User: Which surface of the target, an insect Selenoprotein F, does this nanobody cover?

Target: MVKRYAQARLEVCTCKFGVYPQIQAFVKSDRPSKFPNLQIKYVRGLDPIIKLMDKDGNIQDVLAIEKWDTDTVEEFLKTHLISPDEEKEDYLRTNEI

Starting nanobody: QVQLQESGGGLVQAGGSLRLSCTASGRTSSILEVGWFRQAPGKEREFVATVVLFKGYTDYADSVKGRFTISRDNAKNTVYLQMNSLKPEDTAVYYCAAIVEGKYDPDSLYQYWGQGTQVTVSS

Folding the sequences together gives this model.
């Protein structure tokens, strides 16, 4: 069972786009708009990471993504983010026990 | 190469407003981000505001949120800092700085800096 998260924040420095061109391609494209629960934050000096959060914004995991390609970032978010419409179903599934 | 020039500094009374301009020349299409920094006498240079040019993302230091607004005019290669509700504590030399595509310096985040413009806020 793949754990899913209510929100994510991708953090990156524009200063490092030259070193991480696949991350640059993701953030400069229209791909982030596919994920209403994804925030992009431009943090000075930071290597690219994804913070995964619950619905209250509590950080549950932090992933280093500097080696990820553009498609991998998108596919990860598709797999691990709960859409707003799915949140009710995931809660009910978790409570079955 | 990129050159940056600030303008619009001066003397203003507390509560007043100023608009600073940062005009870029040279290889301006490579600029990803422009930030404003300030340095008061005897203090370290501090971040004020930034704008990411390709998406319009902005961020501000807590001390200026709600009072300062950064904006851009890409056609004029100019970034503006609108400073409202000025306080004596805002007195400093203000610098603009740029991050450019394809450059990375592990010792410096911003590759290009202006010469600075003085802002003085009298009480």
């Amino acid at each position: 069972m793949v754990k899913r998260y209510a929100q994510a924040r991708l953090e990156v420095c524009t200063c490092k786009f030259g070193v991480y061109p696949q991350i640059q391609a993701f953030v400069k494209s229209d791909r982030p708009s596919k994920f209403p629960n994804l925030q992009i934050k431009y943090v000075r000096g930071l290597d690219p990471i994804i913070k995964l959060m619950d619905k209250d914004g509590n950080i549950q995991d932090v992933l280093a993504i500097e080696k990820w390609d553009t498609d991998t970032v998108e596919e990860f978010l598709k797999t691990h983010l709960i859409s707003p419409d799915e949140e009710k179903e995931d809660y009910l599934r978790t409570n079955e026990i | 190469q990129v050159q940056l020039q600030e303008s619009g500094g001066g003397l203003v009374q507390a509560g007043g407003s100023l608009r600073l301009s940062c005009t870029a020349s040279g290889r301006t299409s490579s600029i990803l981000e422009v930030g404003w920094f300030r340095q008061a006498p005897g203090k370290e240079r501090e971040f004020v505001a930034t704008v990411v040019l390709f998406k319009g993302y902005t961020d501000y230091a807590d001390s200026v949120k709600g009072r300062f607004t950064i904006s851009r005019d890409n056609a004029k290669n100019t970034v503006y800092l609108q400073m409202n509700s000025l306080k004596p504590e805002d007195t400093a030399v203000y610098y603009c700085a740029a991050i450019v595509e394809g450059k990375y310096d592990p010792d410096s985040l911003y590759q290009y800096w202006g010469q600075g413009t003085q802002v003085t806020v009298s009480s």

Expert: It covers the target's helical residues Thr14, Phe17, Gln24 and Lys28, a strand carrying Lys41 and Tyr42, and a loop with Arg44. Numbering is sequential along each chain, not by an antibody scheme. All structures and binding outcomes here are computed, not measured.

User: The nanobody's Phe54 packs against target Phe17, Lys28 and Tyr42, while its Ile99 contacts target Cys15 and its Lys103 grazes it. Would F54L, I99G and K103Y together outcompete the start?

Expert: No, the variant is predicted to lose badly, with no reliable pose. Shrinking two hydrophobic side chains may leave gaps.

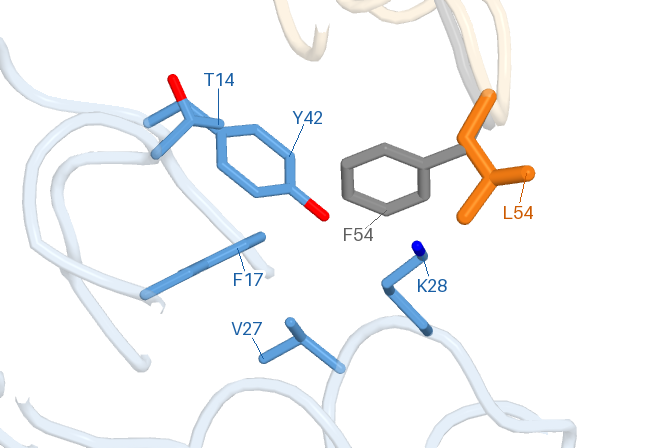
F54L overlaid on the earlier pose near target Phe17 and Tyr42, with the old side chain gray, the new orange and target residues blue. In every panel, a dashed line is a polar contact in that particular model; a bond that most other predictions lack is treated as absent in the text.

User: Tyr57 in CDR2 rests on target Lys41 and Tyr42. How does pairing Y57L with F54L affect binding?

Expert: Predicted binding falls sharply, and no convincing complex forms. Leucines probably cannot replace two broad rings around target Tyr42.

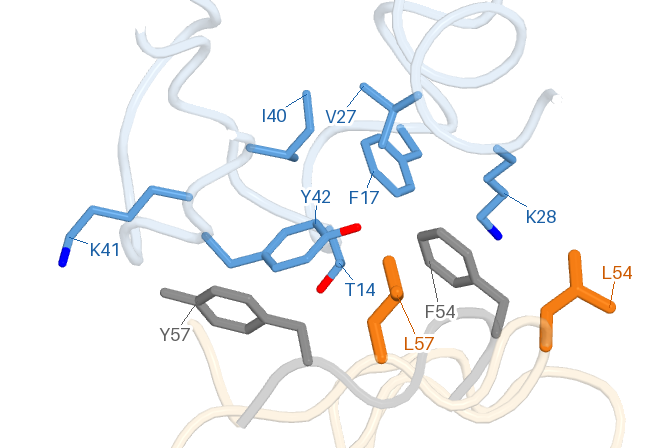
F54L and Y57L by target Phe17, Lys41 and Tyr42.

User: Leu109 in CDR3 touches target Arg44 and Gly45. True or false: Y57P, I99Q and L109F would boost affinity.

Expert: False; expected affinity plunges and the pose is uncertain. Proline may distort CDR2, though any of the three could be responsible.

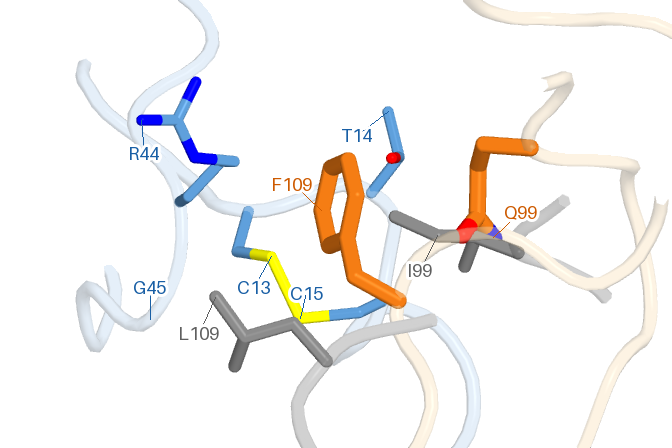
L109F and I99Q by target Cys15, Arg44 and Gly45.

User: Lys55 in CDR2 leans on target Lys28 and hydrogen-bonds to the Ser29 backbone. Would K55R beat the start?

Expert: Yes, plausibly, and it becomes the baseline. Arginine bonds to the backbones of both target Val27 and Ser29, which may seat the nanobody more closely: Phe54 gains target Thr14 and Val27, and Leu109 gains Cys15.

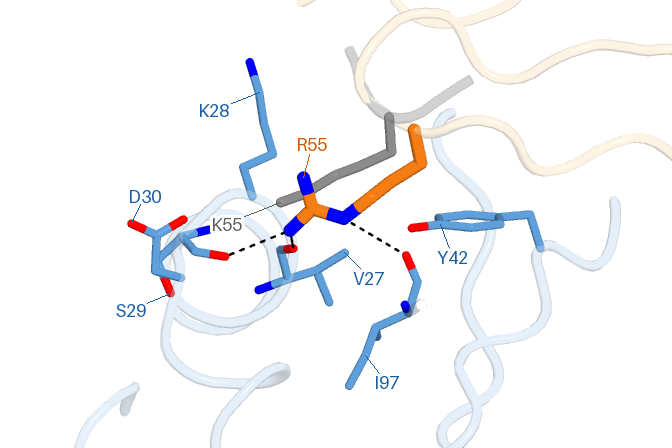
K55R by target Val27, Lys28 and Ser29.

User: Glu101 in CDR3 now hydrogen-bonds to target Gln24 and forms a salt bridge with Lys28. What does E101D do?

Expert: Predicted binding is about level, so the baseline stays. The shorter acid loses the bridge but keeps Gln24, perhaps the more important partner.

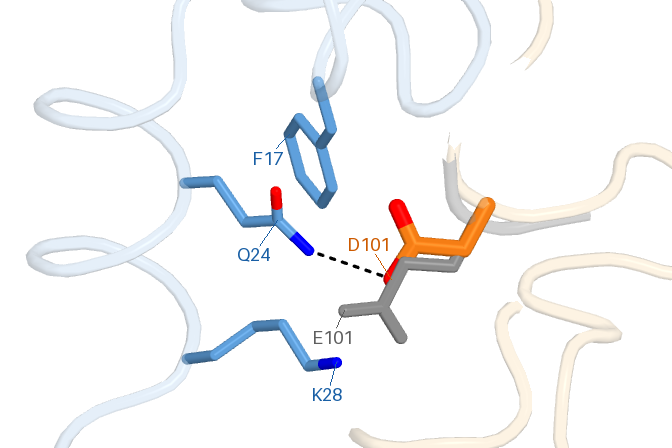
E101D by target Gln24 and Lys28.

User: Tyr104 in CDR3 lies against target Cys15, Lys16 and Val19. True or false: Y104L with the reversion R55K would raise affinity.

Expert: False; modelled affinity drops steeply, without a dependable pose. Undoing the arginine's gain may contribute, but the two effects cannot be separated.

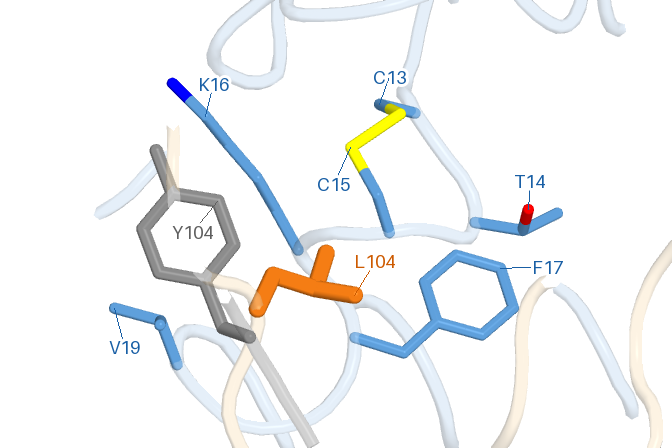
Y104L overlaid on the earlier pose near target Cys15, Lys16 and Val19.

User: Would E101S, at the glutamate contacting target Gln24 and Lys28, outcompete the baseline?

Expert: No, it is expected to trail far behind, with no settled pose. Serine is uncharged and probably too short to reach Gln24.

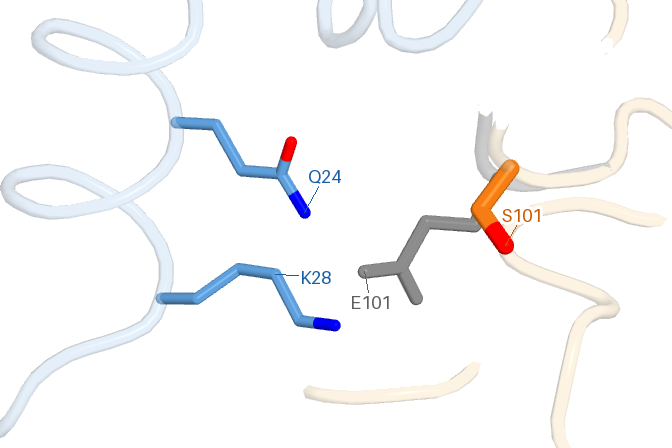
E101S overlaid on the earlier pose near target Gln24 and Lys28.

User: What is the impact of Y104R, replacing the ring beside target Cys15, Lys16 and Val19?

Expert: Computed binding weakens greatly, and the pose becomes unreliable. A positive charge may be unwelcome beside Lys16 and its nonpolar neighbors.

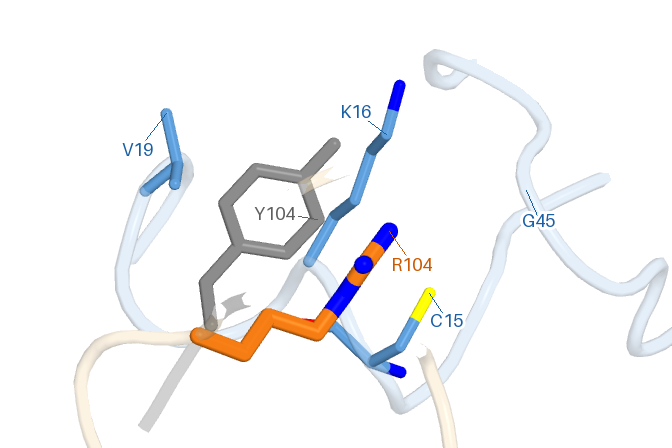
Y104R overlaid on the earlier pose near target Cys15, Lys16 and Val19.

User: Leu32 in CDR1 sits against target Thr14 and Phe17. True or false: L32E would improve affinity.

Expert: False; predicted affinity collapses, leaving no credible pose. Burying a charge against Phe17 is likely costly.

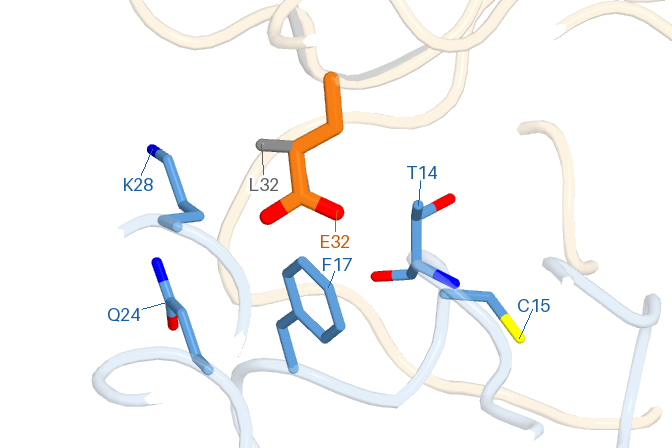
L32E overlaid on the earlier pose near target Thr14 and Phe17.

User: Leu109 now touches target Cys15, Arg44 and Gly45. Would L109P win?

Expert: No, it is predicted to lose heavily. Proline keeps only Cys15, while Phe54 and Ile99 lose target Thr14. Its rigid backbone may reshape CDR3 and shift the whole fit.

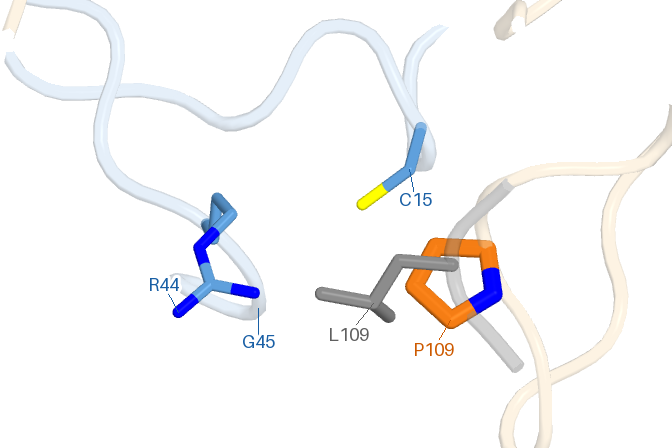
L109P by target Cys15, Arg44 and Gly45.

User: Val52 in CDR2 contacts target Thr14 and Tyr42, as does Phe54; Ile99 contacts Thr14 and Cys15. How do V52W, F54Y and I99L affect binding?

Expert: Expected binding is much weaker, with no trustworthy pose. Tryptophan may overcrowd valine's space, though its effect is not isolated.

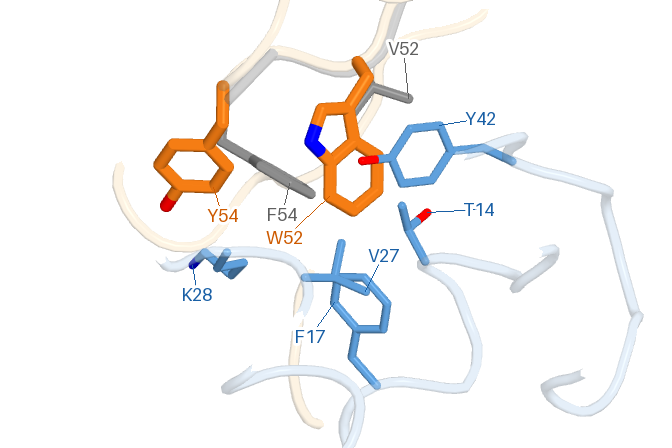
F54Y and V52W overlaid on the earlier pose near target Thr14, Phe17 and Tyr42.

User: Arg55 bonds to the target backbone, Glu101 to Gln24 and Lys28, and Tyr104 covers Cys15, Lys16 and Val19. True or false: R55D, E101D and Y104M would boost affinity.

Expert: True, predicted affinity rises, making this the baseline. Asp55 switches to packing against and hydrogen-bonding with target Tyr42, and Asp101 holds both Gln24 and Lys28. Met104 retains only Cys15, and Phe54 loses target Thr14. Added negative charge may suit this lysine-bearing surface, but no single mutation earns the credit.

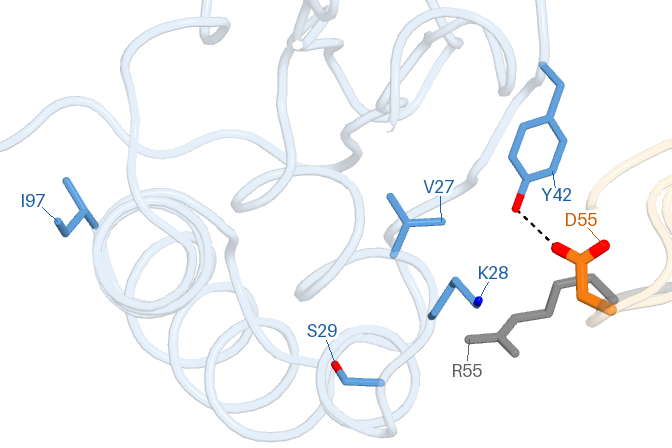
R55D by target Val27, Ser29 and Tyr42.

User: Glu33 in CDR1 hydrogen-bonds to target Thr14, while Phe54 and Asp55 share target Tyr42. Would E33L, F54L and D55Y outcompete the baseline?

Expert: No, the variant is modelled as far weaker and finds no clear pose. Removing two hydrogen-bonding acids and a ring could each hurt.

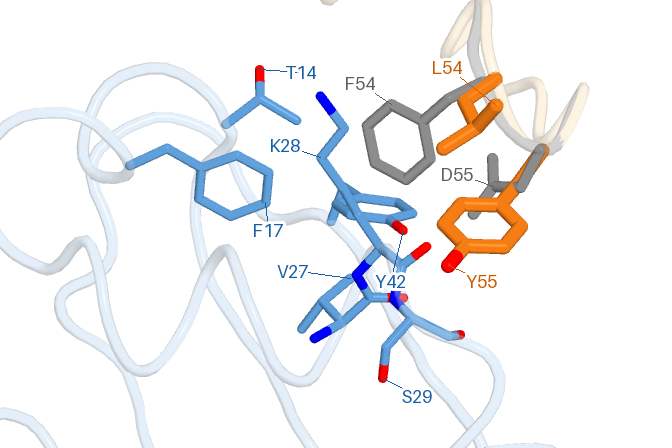
D55Y and F54L overlaid on the earlier pose near target Phe17, Lys28 and Tyr42.

User: Ser108 in CDR3 has no lasting target contact, and Leu109 now only brushes target Cys15 and Gly45. What do S108D and L109V do?

Expert: Predicted binding strengthens, and both carry forward. Val109 packs against target Cys15 and Arg44, so the compact branch may fit better. Asp108 makes no stable contact, but could help through charge or loop shape.

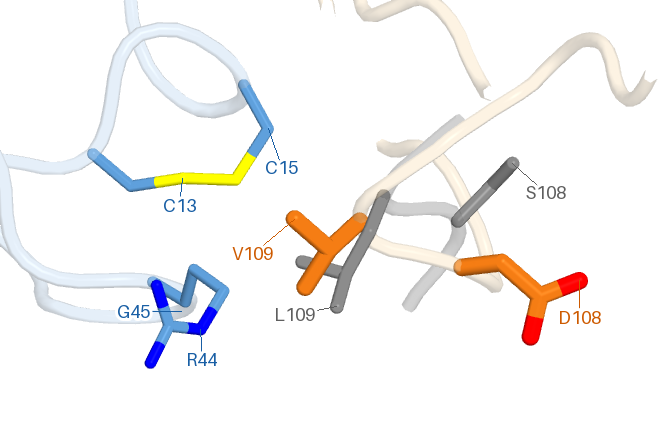
L109V and S108D by target Cys15 and Arg44.

User: Val52 still touches target Thr14 and Tyr42, while Asp101 now bonds only to Gln24. True or false: V52L with D101E would raise affinity.

Expert: False; computed affinity falls a long way, with no secure pose. Glutamate worked at 101 earlier, so crowding by Leu52 is the likelier cause.

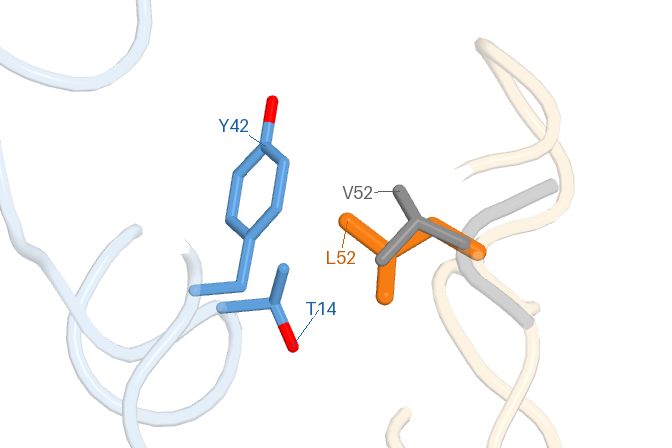
V52L by target Thr14 and Tyr42.

User: Met104 now rests on target Gly18. Would M104L beat the baseline?

Expert: Plausibly not; they look evenly matched, and methionine stays. Leucine only skims target Gly18 and Val19, suggesting that close packing here matters little in this baseline.

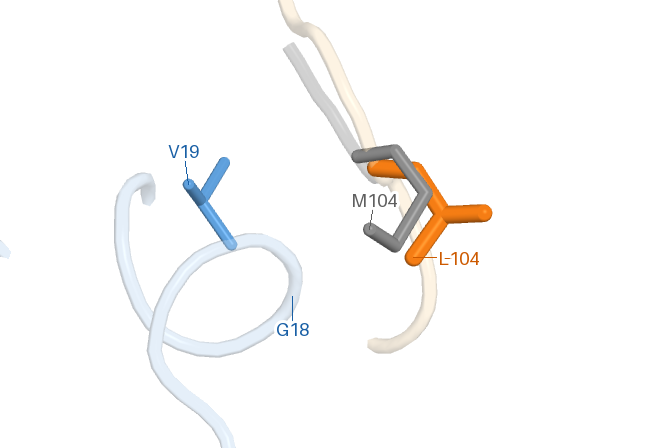
M104L by target Gly18 and Val19.

User: Phe54 and Tyr57 flank target Tyr42, and Asp105 in CDR3 grazes target Val19. How do F54W, Y57T and D105Y affect binding?

Expert: Modelled binding decreases sharply. Trp54 gains target Thr14 but loses Val27, Thr57 keeps Tyr42 but loses Lys41, and Tyr105 meets Lys16. Val52 also loses Thr14, so the larger ring may be displacing it.

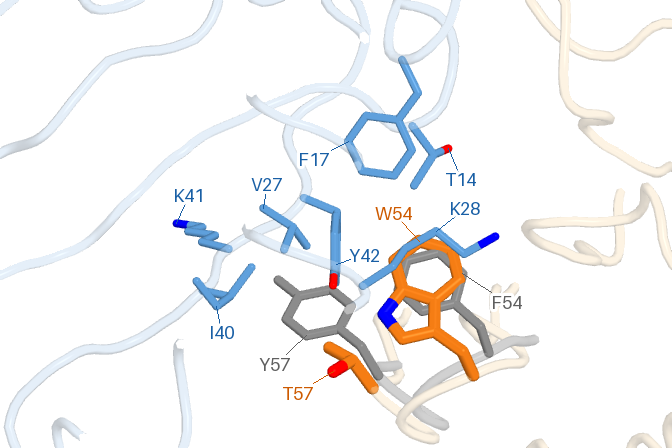
F54W and Y57T by target Thr14, Lys41 and Tyr42.

User: Phe54 covers target Phe17, Val27, Lys28 and Tyr42; Ile99 touches Thr14 and Cys15, and Asp101 bonds to Gln24. True or false: F54Y, I99N and D101N would boost affinity.

Expert: False; expected affinity is far lower and the pose doubtful. Adding polarity at two hydrophobic contacts and neutralizing an acid may all contribute.

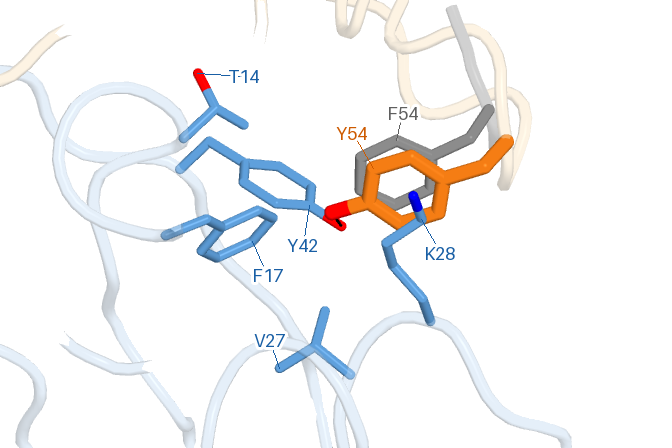
F54Y by target Phe17, Val27, Lys28 and Tyr42.

User: Which design is best overall?

Expert: The one carrying K55D, E101D, Y104M, S108D and L109V, predicted to bind far better than the start, with a confidently modelled interface.

Final nanobody: QVQLQESGGGLVQAGGSLRLSCTASGRTSSILEVGWFRQAPGKEREFVATVVLFDGYTDYADSVKGRFTISRDNAKNTVYLQMNSLKPEDTAVYYCAAIVDGKMDPDDVYQYWGQGTQVTVSS

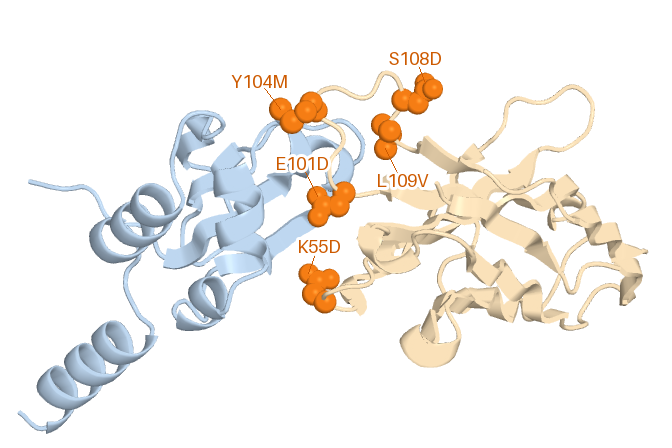
The final complex, with the target pale blue, the nanobody pale orange and side chains that differ from the start as orange spheres.

User: What does this target want from a binder?

Expert: The predictions favor a hydrophobic center: the nanobody's Leu32, Val52, Phe54 and Ile99 over target Thr14, Cys15, Phe17 and Tyr42, with Tyr57 on the target's strand. Of these, only Leu32 is tested alone.

Around that center they favor hydrogen bonds, from Glu33 to target Thr14, from an acid at 101 to Gln24, and from Asp55 to Tyr42, although Arg55 also helps by reaching the target backbone. Val109, accompanied by Asp108, joins Phe47 and Tyr110 against target Arg44, and position 104 accepts methionine or leucine in the final setting.

They disfavor an acid at 32, serine at 101, arginine at 104 and proline at 109. On evidence from combined mutations, they also argue against enlarging Val52 or replacing Phe54, Tyr57 or Ile99.